# Edits to an antibody Fv against a Phycisphaerae acylphosphatase

The starting design is an antibody Fv that has no reliably modeled position on its target, an acylphosphatase from Phycisphaerae.

Target sequence: MSSGKVRRSTSFHGRVQGVGFRATVQSIARMHRVSGWVRNEADGSVRCIAEGIGTDLDAFHDAILVRMDAFVTSYRSSESEASDEYRAFVIRD

Starting design: VH: EVQLQQSGAELVRPGASVKLSCTASGFTLLIGAMHWVKQRPEQGLEWIGRIEFYDGSTEYDPSFQGKATITADTSSNTAYLELSSLTSEDTAVYYCTRKKIKQDGFRMYWGQGTSVTVSS VL: DIQMTQSPASLSASVGETVTITCRASGNIYNELAWYQQKQGKSPQLLVYNANTLADGVPSRFSGSGSGTQYSLKINSLQPEDFGSYYCQHYPGGGPWTFGGGTKLEVK

A model of the two together, with the target as the first chain:
């Protein structure tokens, strides 16, 4: 039972595709206790699904913004119950 | 609650240099960038440049290259704008400003401005 | 480099009128455009970003529109507090900021 784990879905908006965003997110994920994926969306946004403990997810999210602040104009996050289906953090197409 | 507090007005002679400061309260300067904007009397806004707090990198508008130097001290949450070889064209109000990304958007924070008067 | 051309440079209007200010970019700016209001002696205040999104606390009589290279700020039913200067701004991700030349909105 993964007590305390949360699933966070974040959509990042701005000039976020074609700027190394997904590679940066994956690189950051290696330094945090998170699993899931990051993908470019057809509407020009980048979607990130991450699972972990809330404080680890907060640190992960903050690290992304530290690196990519200049490219992001807004984000939207929502949380749900963790699926525990992810073993690593990967880039999806 | 988040504020950008700028240093006080400056009266300086032509040829001198001046260093303006902008201190953030309510969050750290480690996130994002600080921008500097010039406004001459009765004129529009001119972007001078920015500093990225993550790695200290800077970018300047070409017209301020060699005129302006932007630095930061993250331990004091302060960014600086240094102007060199002052002339009457440098008489202006100088603003610091930054973007803070939030859920569903962003906010802009502006300092109160620092008046610089260059007179002989 | 993207250049921003703002028009008109000045505008006289009465309370209750509707006015439109325009900003043209020298190339596509992908809606990375903001509008600011500046009262005399004060710092600029964000009104609109992403071309058509109102900033927090901005009255609904302000609206932004446009795409590509052509953008507009509309102020419906002017109030006395709306007189002042207005600026458009391009804020490209990872790039330099550029301001339009400004519009001074004066009471007729």
């Amino acid at each position: 039972m993964s007590s305390g784990k949360v699933r966070r879905s974040t959509s990042f908006h701005g000039r976020v595709q074609g700027v190394g965003f997904r590679a940066t997110v994956q690189s950051i994920a290696r330094m945090h206790r998170v699993s899931g994926w990051v993908r470019n969306e057809a509407d020009g946004s980048v979607r990130c699904i991450a699972e972990g403990i809330g404080t680890d997810l907060d640190a992960f999210h903050d690290a992304i913004l530290v690196r990519m602040d200049a490219f992001v104009t807004s984000y939207r996050s929502s949380e749900s119950e963790a699926s525990d289906e992810y073993r690593a953090f990967v880039i999806r197409d | 609650e988040v504020q950008l507090q700028q240093s006080g007005a400056e009266l300086v002679r032509p040829g001198a240099s001046v260093k303006l400061s902008c201190t953030a309260s309510g969050f750290t300067l480690l996130i994002g960038a600080m921008h500097w904007v010039k406004q001459r009397p009765e004129q529009g806004l001119e972007w001078i440049g920015r500093i990225e707090f993550y790695d200290g990198s800077t970018e300047y508008d070409p017209s301020f290259q060699g005129k302006a130097t932007i630095t930061a001290d993250t331990s004091s949450n302060t960014a600086y704008l240094e102007l060199s070889s002052l002339t009457s064209e440098d008489t202006a109000v100088y603003y610091c400003t930054r973007k803070k990304i939030k859920q569903d958007g962003f906010r802009m924070y502006w300092g109160q401005g620092t008046s610089v008067t260059v007179s002989s | 480099d993207i250049q921003m051309t703002q028009s008109p440079a000045s505008l006289s209007a009465s309370v209750g009128e509707t006015v439109t200010i325009t900003c043209r970019a020298s190339g596509n700016i992908y809606n990375e455009l903001a509008w600011y209001q500046q009262k005399q002696g004060k710092s600029p205040q964000l009104l609109v970003y992403n071309a058509n999104t109102l900033a927090d606390g901005v009255p609904s009589r302000f609206s932004g529109s446009g795409s590509g290279t052509q953008y507009s700020l509309k102020i419906n039913s002017l109030q006395p507090e709306d007189f002042g200067s207005y600026y458009c701004q391009h804020y490209p991700g990872g790039g330099p900021w550029t301001f339009g030349g400004g519009t001074k909105l004066e009471v007729k």

All structures here, and all gains, losses and neutral effects, are computed rather than measured. Numbering is sequential along each chain. Each trial edits the working design, the best so far, and only improvements are carried forward.

## Heavy-chain p.Gln103Phe

Heavy-chain Gln103 in CDR-H3 becomes an aromatic phenylalanine. Modeling suggests that this loosens binding relative to the starting design. Neither version has a dependable placement, so contacts cannot explain the loss.

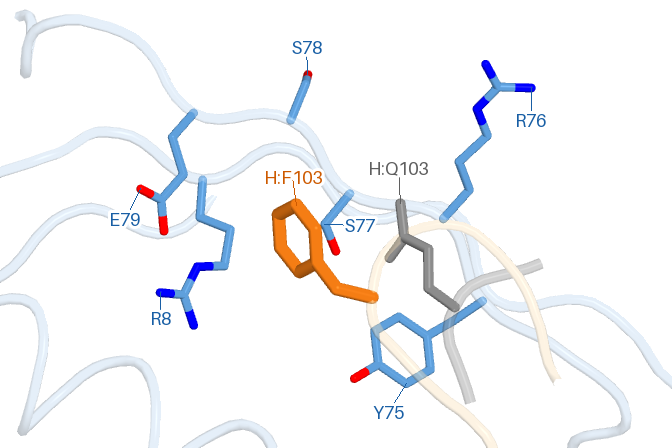
Heavy-chain p.Gln103Phe, old side chain gray and new orange, with target residues including Tyr75, Arg76 and Ser77 in blue. Only one of the repeated predictions is pictured each time, with dashes for its possible hydrogen bonds; the text goes by what most predictions agree on, which may be fewer bonds.

## Heavy-chain p.Gly105Arg

Heavy-chain Gly105 in CDR-H3 takes on a long, positively charged side chain. The variant is predicted to perform worse than the working design. Bulk or charge may be responsible, but the pose remains uncertain.

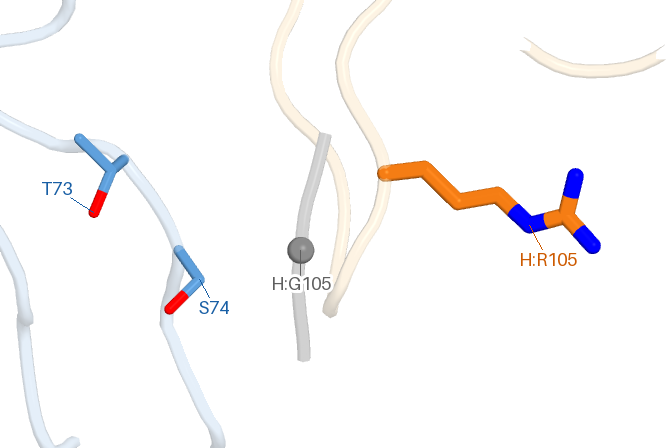
Heavy-chain p.Gly105Arg with target Thr73 and Ser74.

## Heavy-chain p.Tyr54Phe

This edit removes the hydroxyl from heavy-chain Tyr54 in CDR-H2. Its computed effect on binding is unfavorable. A lost hydrogen bond is plausible, although no partner can be assigned at this stage.

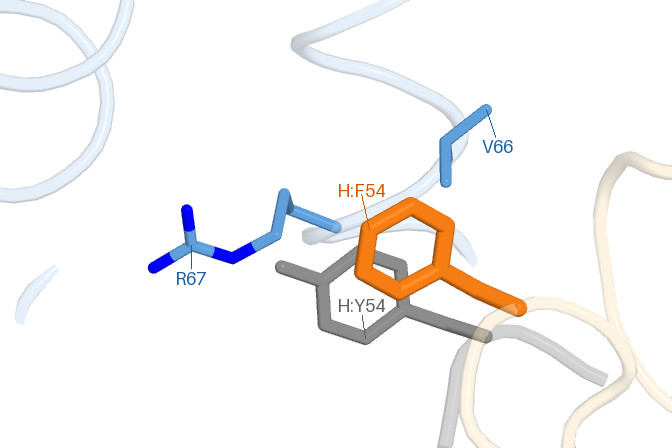
Heavy-chain p.Tyr54Phe with target Val66 and Arg67.

## Heavy-chain p.Phe106Leu

Heavy-chain Phe106 in CDR-H3 trades its ring for a branched aliphatic side chain. The edit weakens predicted affinity. The ring may matter, though there is no settled pose to show how.

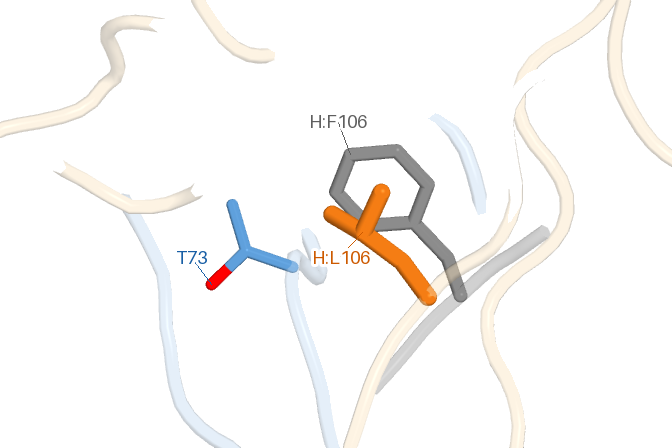
Heavy-chain p.Phe106Leu with target Thr73.

## Light-chain p.Tyr91Phe

Light-chain Tyr91 in CDR-L3 has its hydroxyl removed. Modeled binding is stronger than that of the working design, and the edit is kept. The Fv can now be placed, but Phe91 makes no consistent target contact, so the benefit may be indirect.

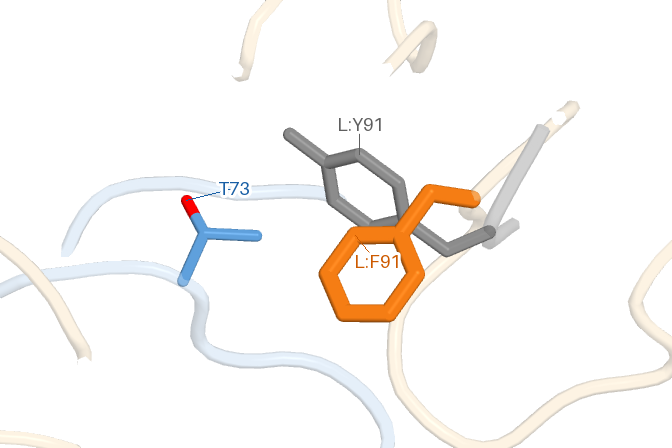
Light-chain p.Tyr91Phe with target Thr73.

## Heavy-chain p.Glu52Tyr

Heavy-chain Glu52 in CDR-H2, which grazes target Ala70, becomes tyrosine. The modeled complex suggests tighter binding, and the edit is carried forward. Tyr52 rests against target Asp69, probably adding packing while removing a negative charge near that acidic residue.

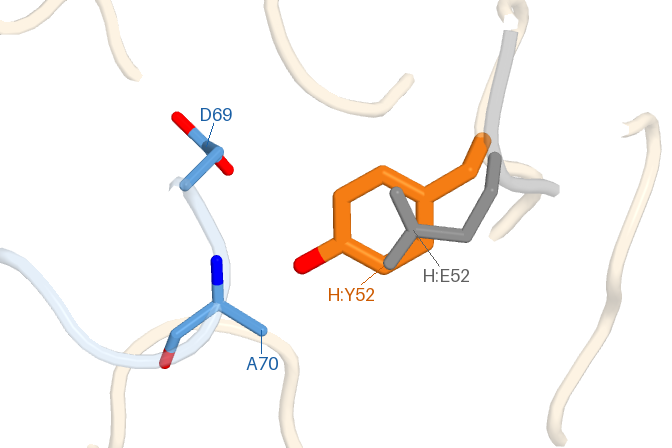
Heavy-chain p.Glu52Tyr with target Asp69 and Ala70.

## Light-chain p.Gly94Leu

Light-chain Gly94 in CDR-L3, in marginal contact with target Ala70, becomes leucine. The variant is predicted to perform worse than the working design. Leu94 packs against Ala70, but heavy-chain Ile101 loses its packing with target Ser74, so a local gain may come at a cost elsewhere.

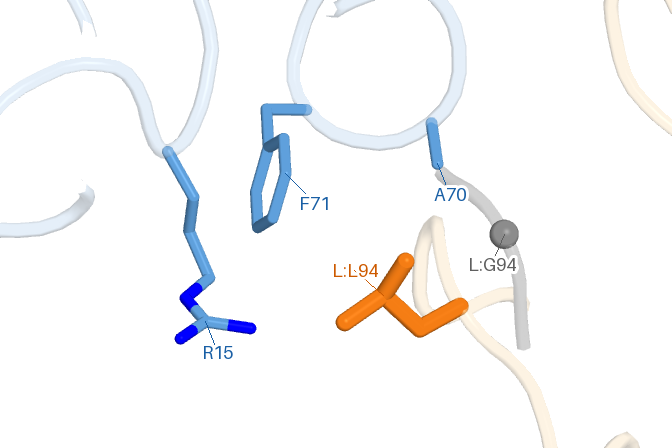
Light-chain p.Gly94Leu with target Arg15, Ala70 and Phe71.

## Heavy-chain p.Thr28Asn / light-chain p.Gly93Pro / light-chain p.Gly94Leu

Heavy-chain Thr28 in CDR-H1, which has no stable target contact, becomes asparagine. Light-chain Gly93 and Gly94, both skimming target Ala70, become proline and leucine. The computed effect on binding is favorable, and all three edits are kept.

Pro93 lies against target Arg15, Ala70 and Phe71, Leu94 meets Phe71, and Asn28 just reaches target Asp62. Heavy-chain Ile31 gains packing with target Asp69, while heavy-chain Ile101 again loses target Ser74. Proline may shape the loop so that leucine, unfavorable alone, is accommodated, but this trial does not separate the contributions.

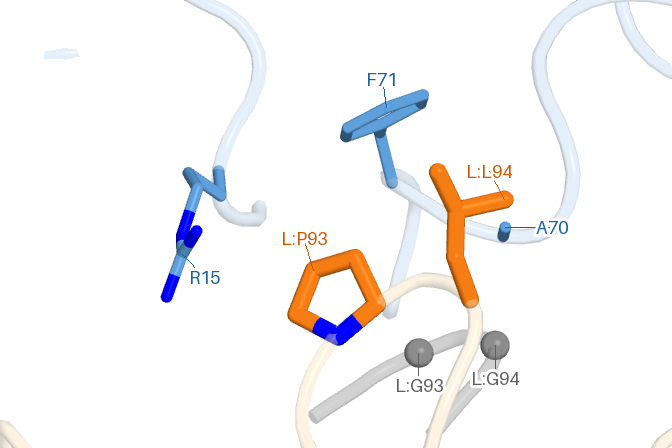
Light-chain p.Gly93Pro/p.Gly94Leu with target Arg15, Ala70 and Phe71.

## Heavy-chain p.Phe106Tyr

Heavy-chain Phe106, which rests on target Thr73, receives a hydroxyl. Predicted affinity stays about the same, and phenylalanine is retained. Tyrosine makes the same contact. Together with the earlier leucine result, this suggests that the aromatic ring is the useful feature.

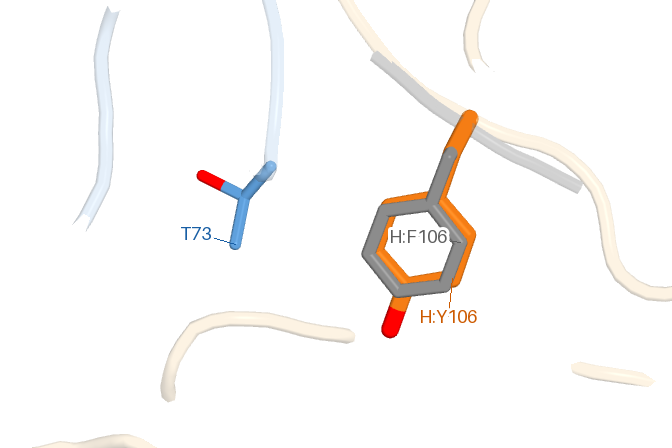
Heavy-chain p.Phe106Tyr with target Thr73.

## Light-chain p.Asn50Thr

Light-chain Asn50 in CDR-L2, lightly touching target Thr73, becomes threonine. Modeled binding is on par with that of the working design, which keeps asparagine. The light contact persists. Heavy-chain Tyr52 gains a hydrogen bond to the target Arg67 backbone and heavy-chain Ile101 reaches target Leu65, while heavy-chain Gln103 loses its bond to the target Ser77 backbone. These shifts may cancel.

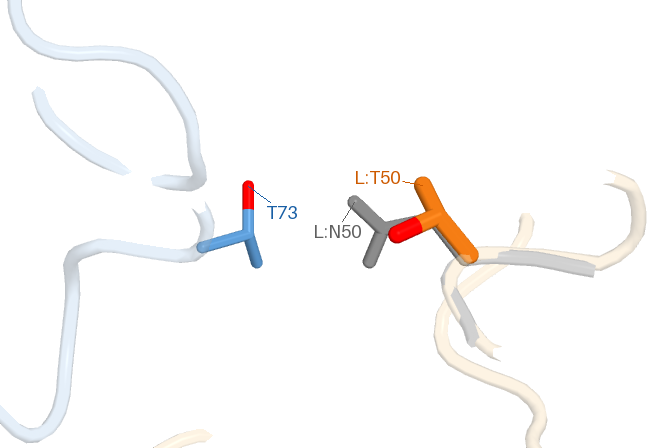
Light-chain p.Asn50Thr with target Thr73.

## Heavy-chain p.Ile101Pro

Heavy-chain Ile101 in CDR-H3, seated against target Asp69, Val72 and Tyr75, becomes proline. The modeled complex suggests much looser binding. The Val72 contact disappears, although heavy-chain Tyr52 gains a hydrogen bond to the target Arg67 backbone. Proline restricts the backbone and lacks an amide hydrogen, either of which may suit this loop poorly.

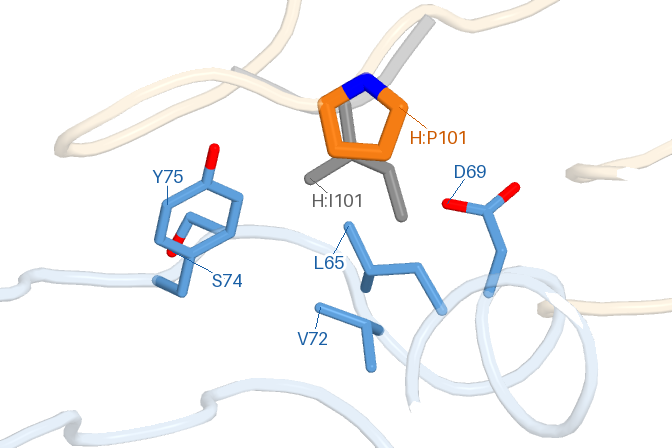
Heavy-chain p.Ile101Pro with target Leu65, Asp69, Val72, Ser74 and Tyr75.

## Light-chain p.Pro93Ser

Light-chain Pro93, in contact with target Arg15, Ala70 and Phe71, becomes serine. The variant is predicted to perform worse than the working design. Serine holds only Ala70, though heavy-chain Asp104 gains packing with target Arg76. The proline ring probably supplies both nonpolar surface and loop rigidity.

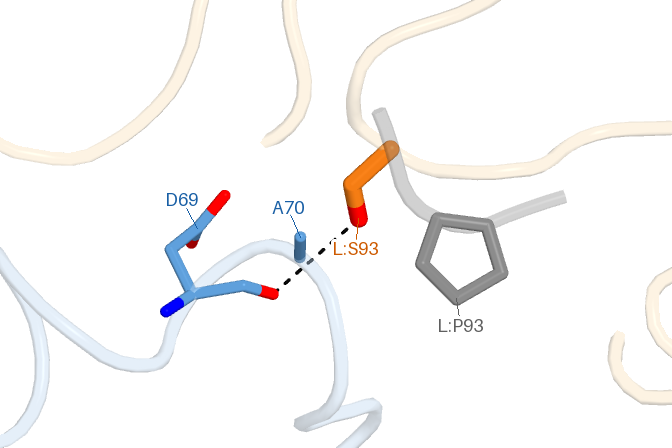
Light-chain p.Pro93Ser, with the old binder superimposed on the new pose, beside target Asp69 and Ala70.

## Heavy-chain p.Gly105Asn

Heavy-chain Gly105, which brushes target Thr73 and Ser74, becomes asparagine. The computed effect on binding is essentially null, and glycine stays. Both contacts remain faint, while heavy-chain Ile101 regains target Ser74. The position seems to tolerate a modest neutral side chain, whereas arginine was unfavorable in the starting design.

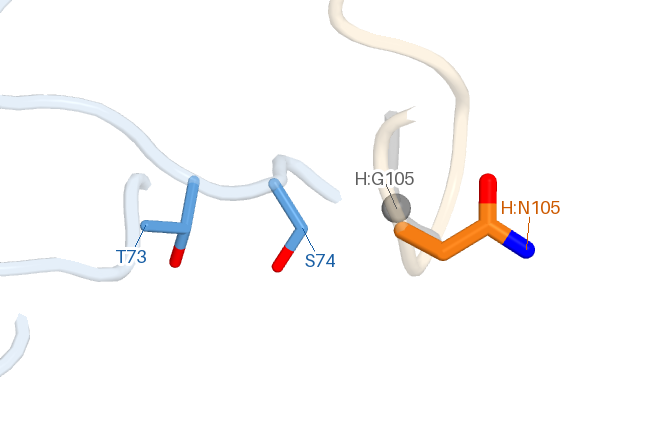
Heavy-chain p.Gly105Asn with target Thr73 and Ser74.

## Light-chain p.Glu32Leu

Light-chain Glu32 in CDR-L1, which forms a salt bridge with target Arg15, becomes leucine. The edit sharply weakens predicted affinity. Leucine scarcely reaches Arg15 and cannot pair with its charge, so the lost salt bridge is the likely cause.

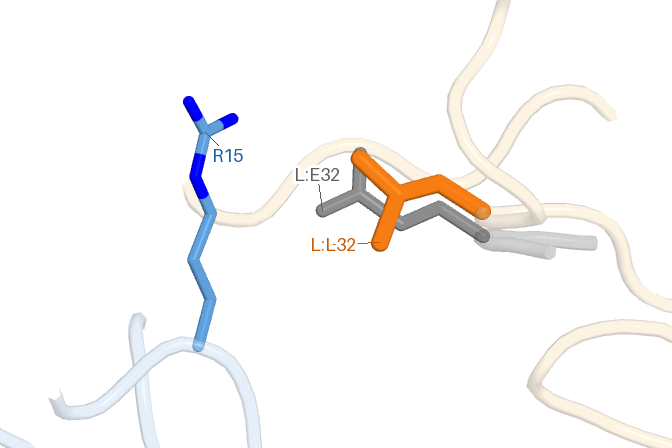
Light-chain p.Glu32Leu with target Arg15.

## Light-chain p.Leu94Tyr

Light-chain Leu94, lying against target Phe71, becomes tyrosine. Modeled binding roughly matches that of the working design, so leucine remains. Tyrosine covers target Ala70 as well as Phe71, but the added contact apparently brings no net benefit.

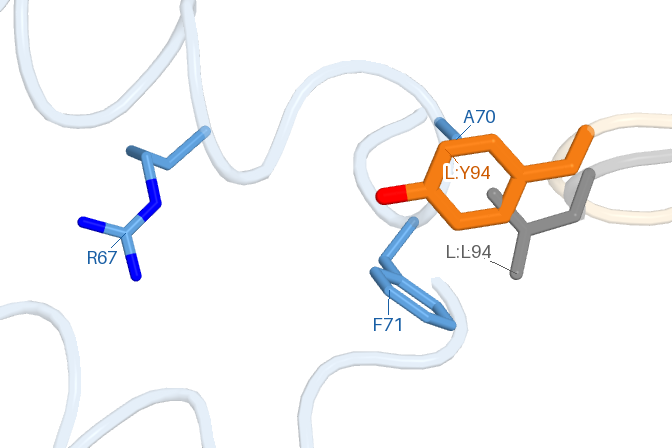
Light-chain p.Leu94Tyr with target Arg67, Ala70 and Phe71.

## Heavy-chain p.Ile101Val

Heavy-chain Ile101, still against target Asp69, Val72 and Tyr75, is shortened to valine. The modeled complex suggests tighter binding, and the edit is kept.

Val101 retains those contacts, adds target Leu65, Thr73 and Ser74, and hydrogen-bonds through its backbone to Asp69. Heavy-chain Lys99 gains a salt bridge with Asp69, and heavy-chain Tyr52 bonds to the target Arg67 backbone. In exchange, heavy-chain Ile31 leaves Leu65 and heavy-chain Gln103 loses its bond to target Ser77. The smaller side chain probably lets the loop settle closer while keeping the amide hydrogen that proline lacks.

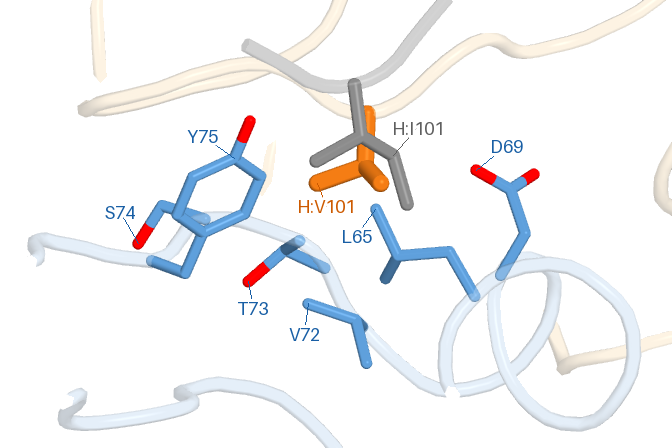
Heavy-chain p.Ile101Val with target Leu65, Asp69 and Val72 through Tyr75.

## Heavy-chain p.Ile31Leu / light-chain p.Pro93Gly / light-chain p.Leu94Trp

Heavy-chain Ile31 in CDR-H1, on target Val66 and Asp69, becomes leucine. Light-chain Pro93, on target Arg15 and Phe71, becomes glycine, and light-chain Leu94, on target Ala70 and Phe71, becomes tryptophan. The variant is predicted to perform far worse than the working design.

Leu31 keeps only Val66, Gly93 merely grazes Ala70, and Trp94 retains the leucine's partners. Heavy-chain Lys99 trades its Asp69 salt bridge for packing, and heavy-chain Val101 loses its Asp69 hydrogen bond and its contact with target Thr73. Heavy-chain Gln103 gains a backbone hydrogen bond to target Tyr75. Removing proline plausibly contributes, given the serine result, but no single edit can be blamed.

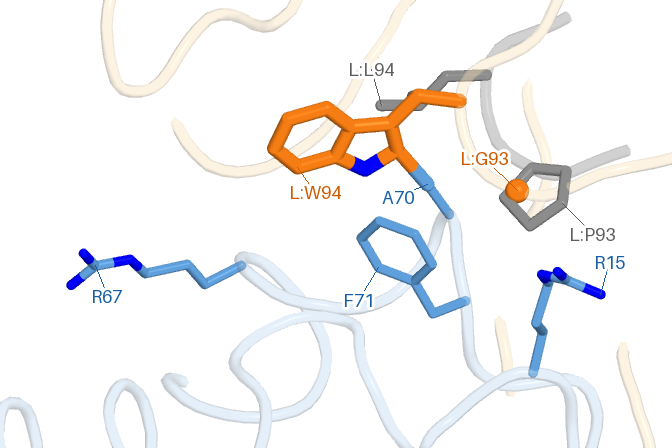
Light-chain p.Pro93Gly/p.Leu94Trp with target Arg15, Arg67, Ala70 and Phe71.

## The final design

The best design is the one produced by the heavy-chain p.Ile101Val trial. It carries heavy-chain p.Thr28Asn/p.Glu52Tyr/p.Ile101Val and light-chain p.Tyr91Phe/p.Gly93Pro/p.Gly94Leu. It is predicted to perform far better than the starting design, and its interface is modeled with confidence.

Final design: VH: EVQLQQSGAELVRPGASVKLSCTASGFNLLIGAMHWVKQRPEQGLEWIGRIYFYDGSTEYDPSFQGKATITADTSSNTAYLELSSLTSEDTAVYYCTRKKVKQDGFRMYWGQGTSVTVSS VL: DIQMTQSPASLSASVGETVTITCRASGNIYNELAWYQQKQGKSPQLLVYNANTLADGVPSRFSGSGSGTQYSLKINSLQPEDFGSYYCQHFPPLGPWTFGGGTKLEVK

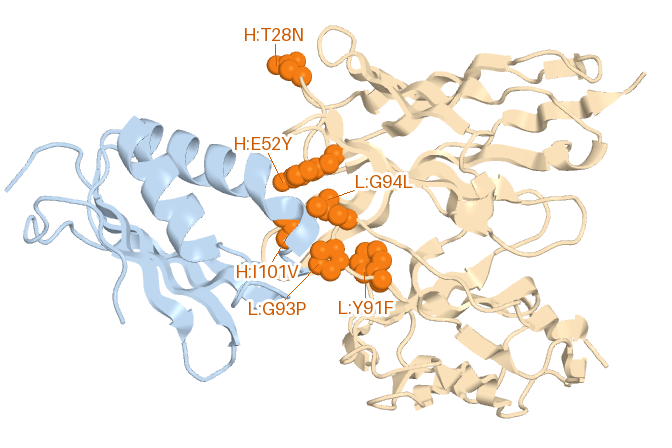
The final complex, with the target pale blue, the binder pale orange and side chains that differ from the start as orange spheres.

## What this target wants from a binder

The predictions favor a binder that covers the target's helix and adjoining strand from Leu65 to Ser77, along with Arg15 in a nearby loop. At the center, they favor a compact valine at heavy-chain 101, with a backbone free to bond to target Asp69. Opposite charges surround it: light-chain Glu32 pairs with target Arg15, heavy-chain Lys99 with target Asp69, and heavy-chain Asp104 with target Arg76. Only the first pair is tested directly.

Aromatic side chains are favored at heavy-chain 52 and 54, where tyrosines hydrogen-bond to target Arg67, and at heavy-chain 106, over target Thr73. Around target Phe71, the preference is for proline at light-chain 93, followed by leucine or tyrosine.

The predictions disfavor proline at heavy-chain 101 and loss of the light-chain Glu32 charge most strongly among single edits. They also argue against glutamate at heavy-chain 52, removing the heavy-chain Tyr54 hydroxyl, arginine at heavy-chain 105, leucine at heavy-chain 106, and bulk at light-chain 94 without the neighboring proline.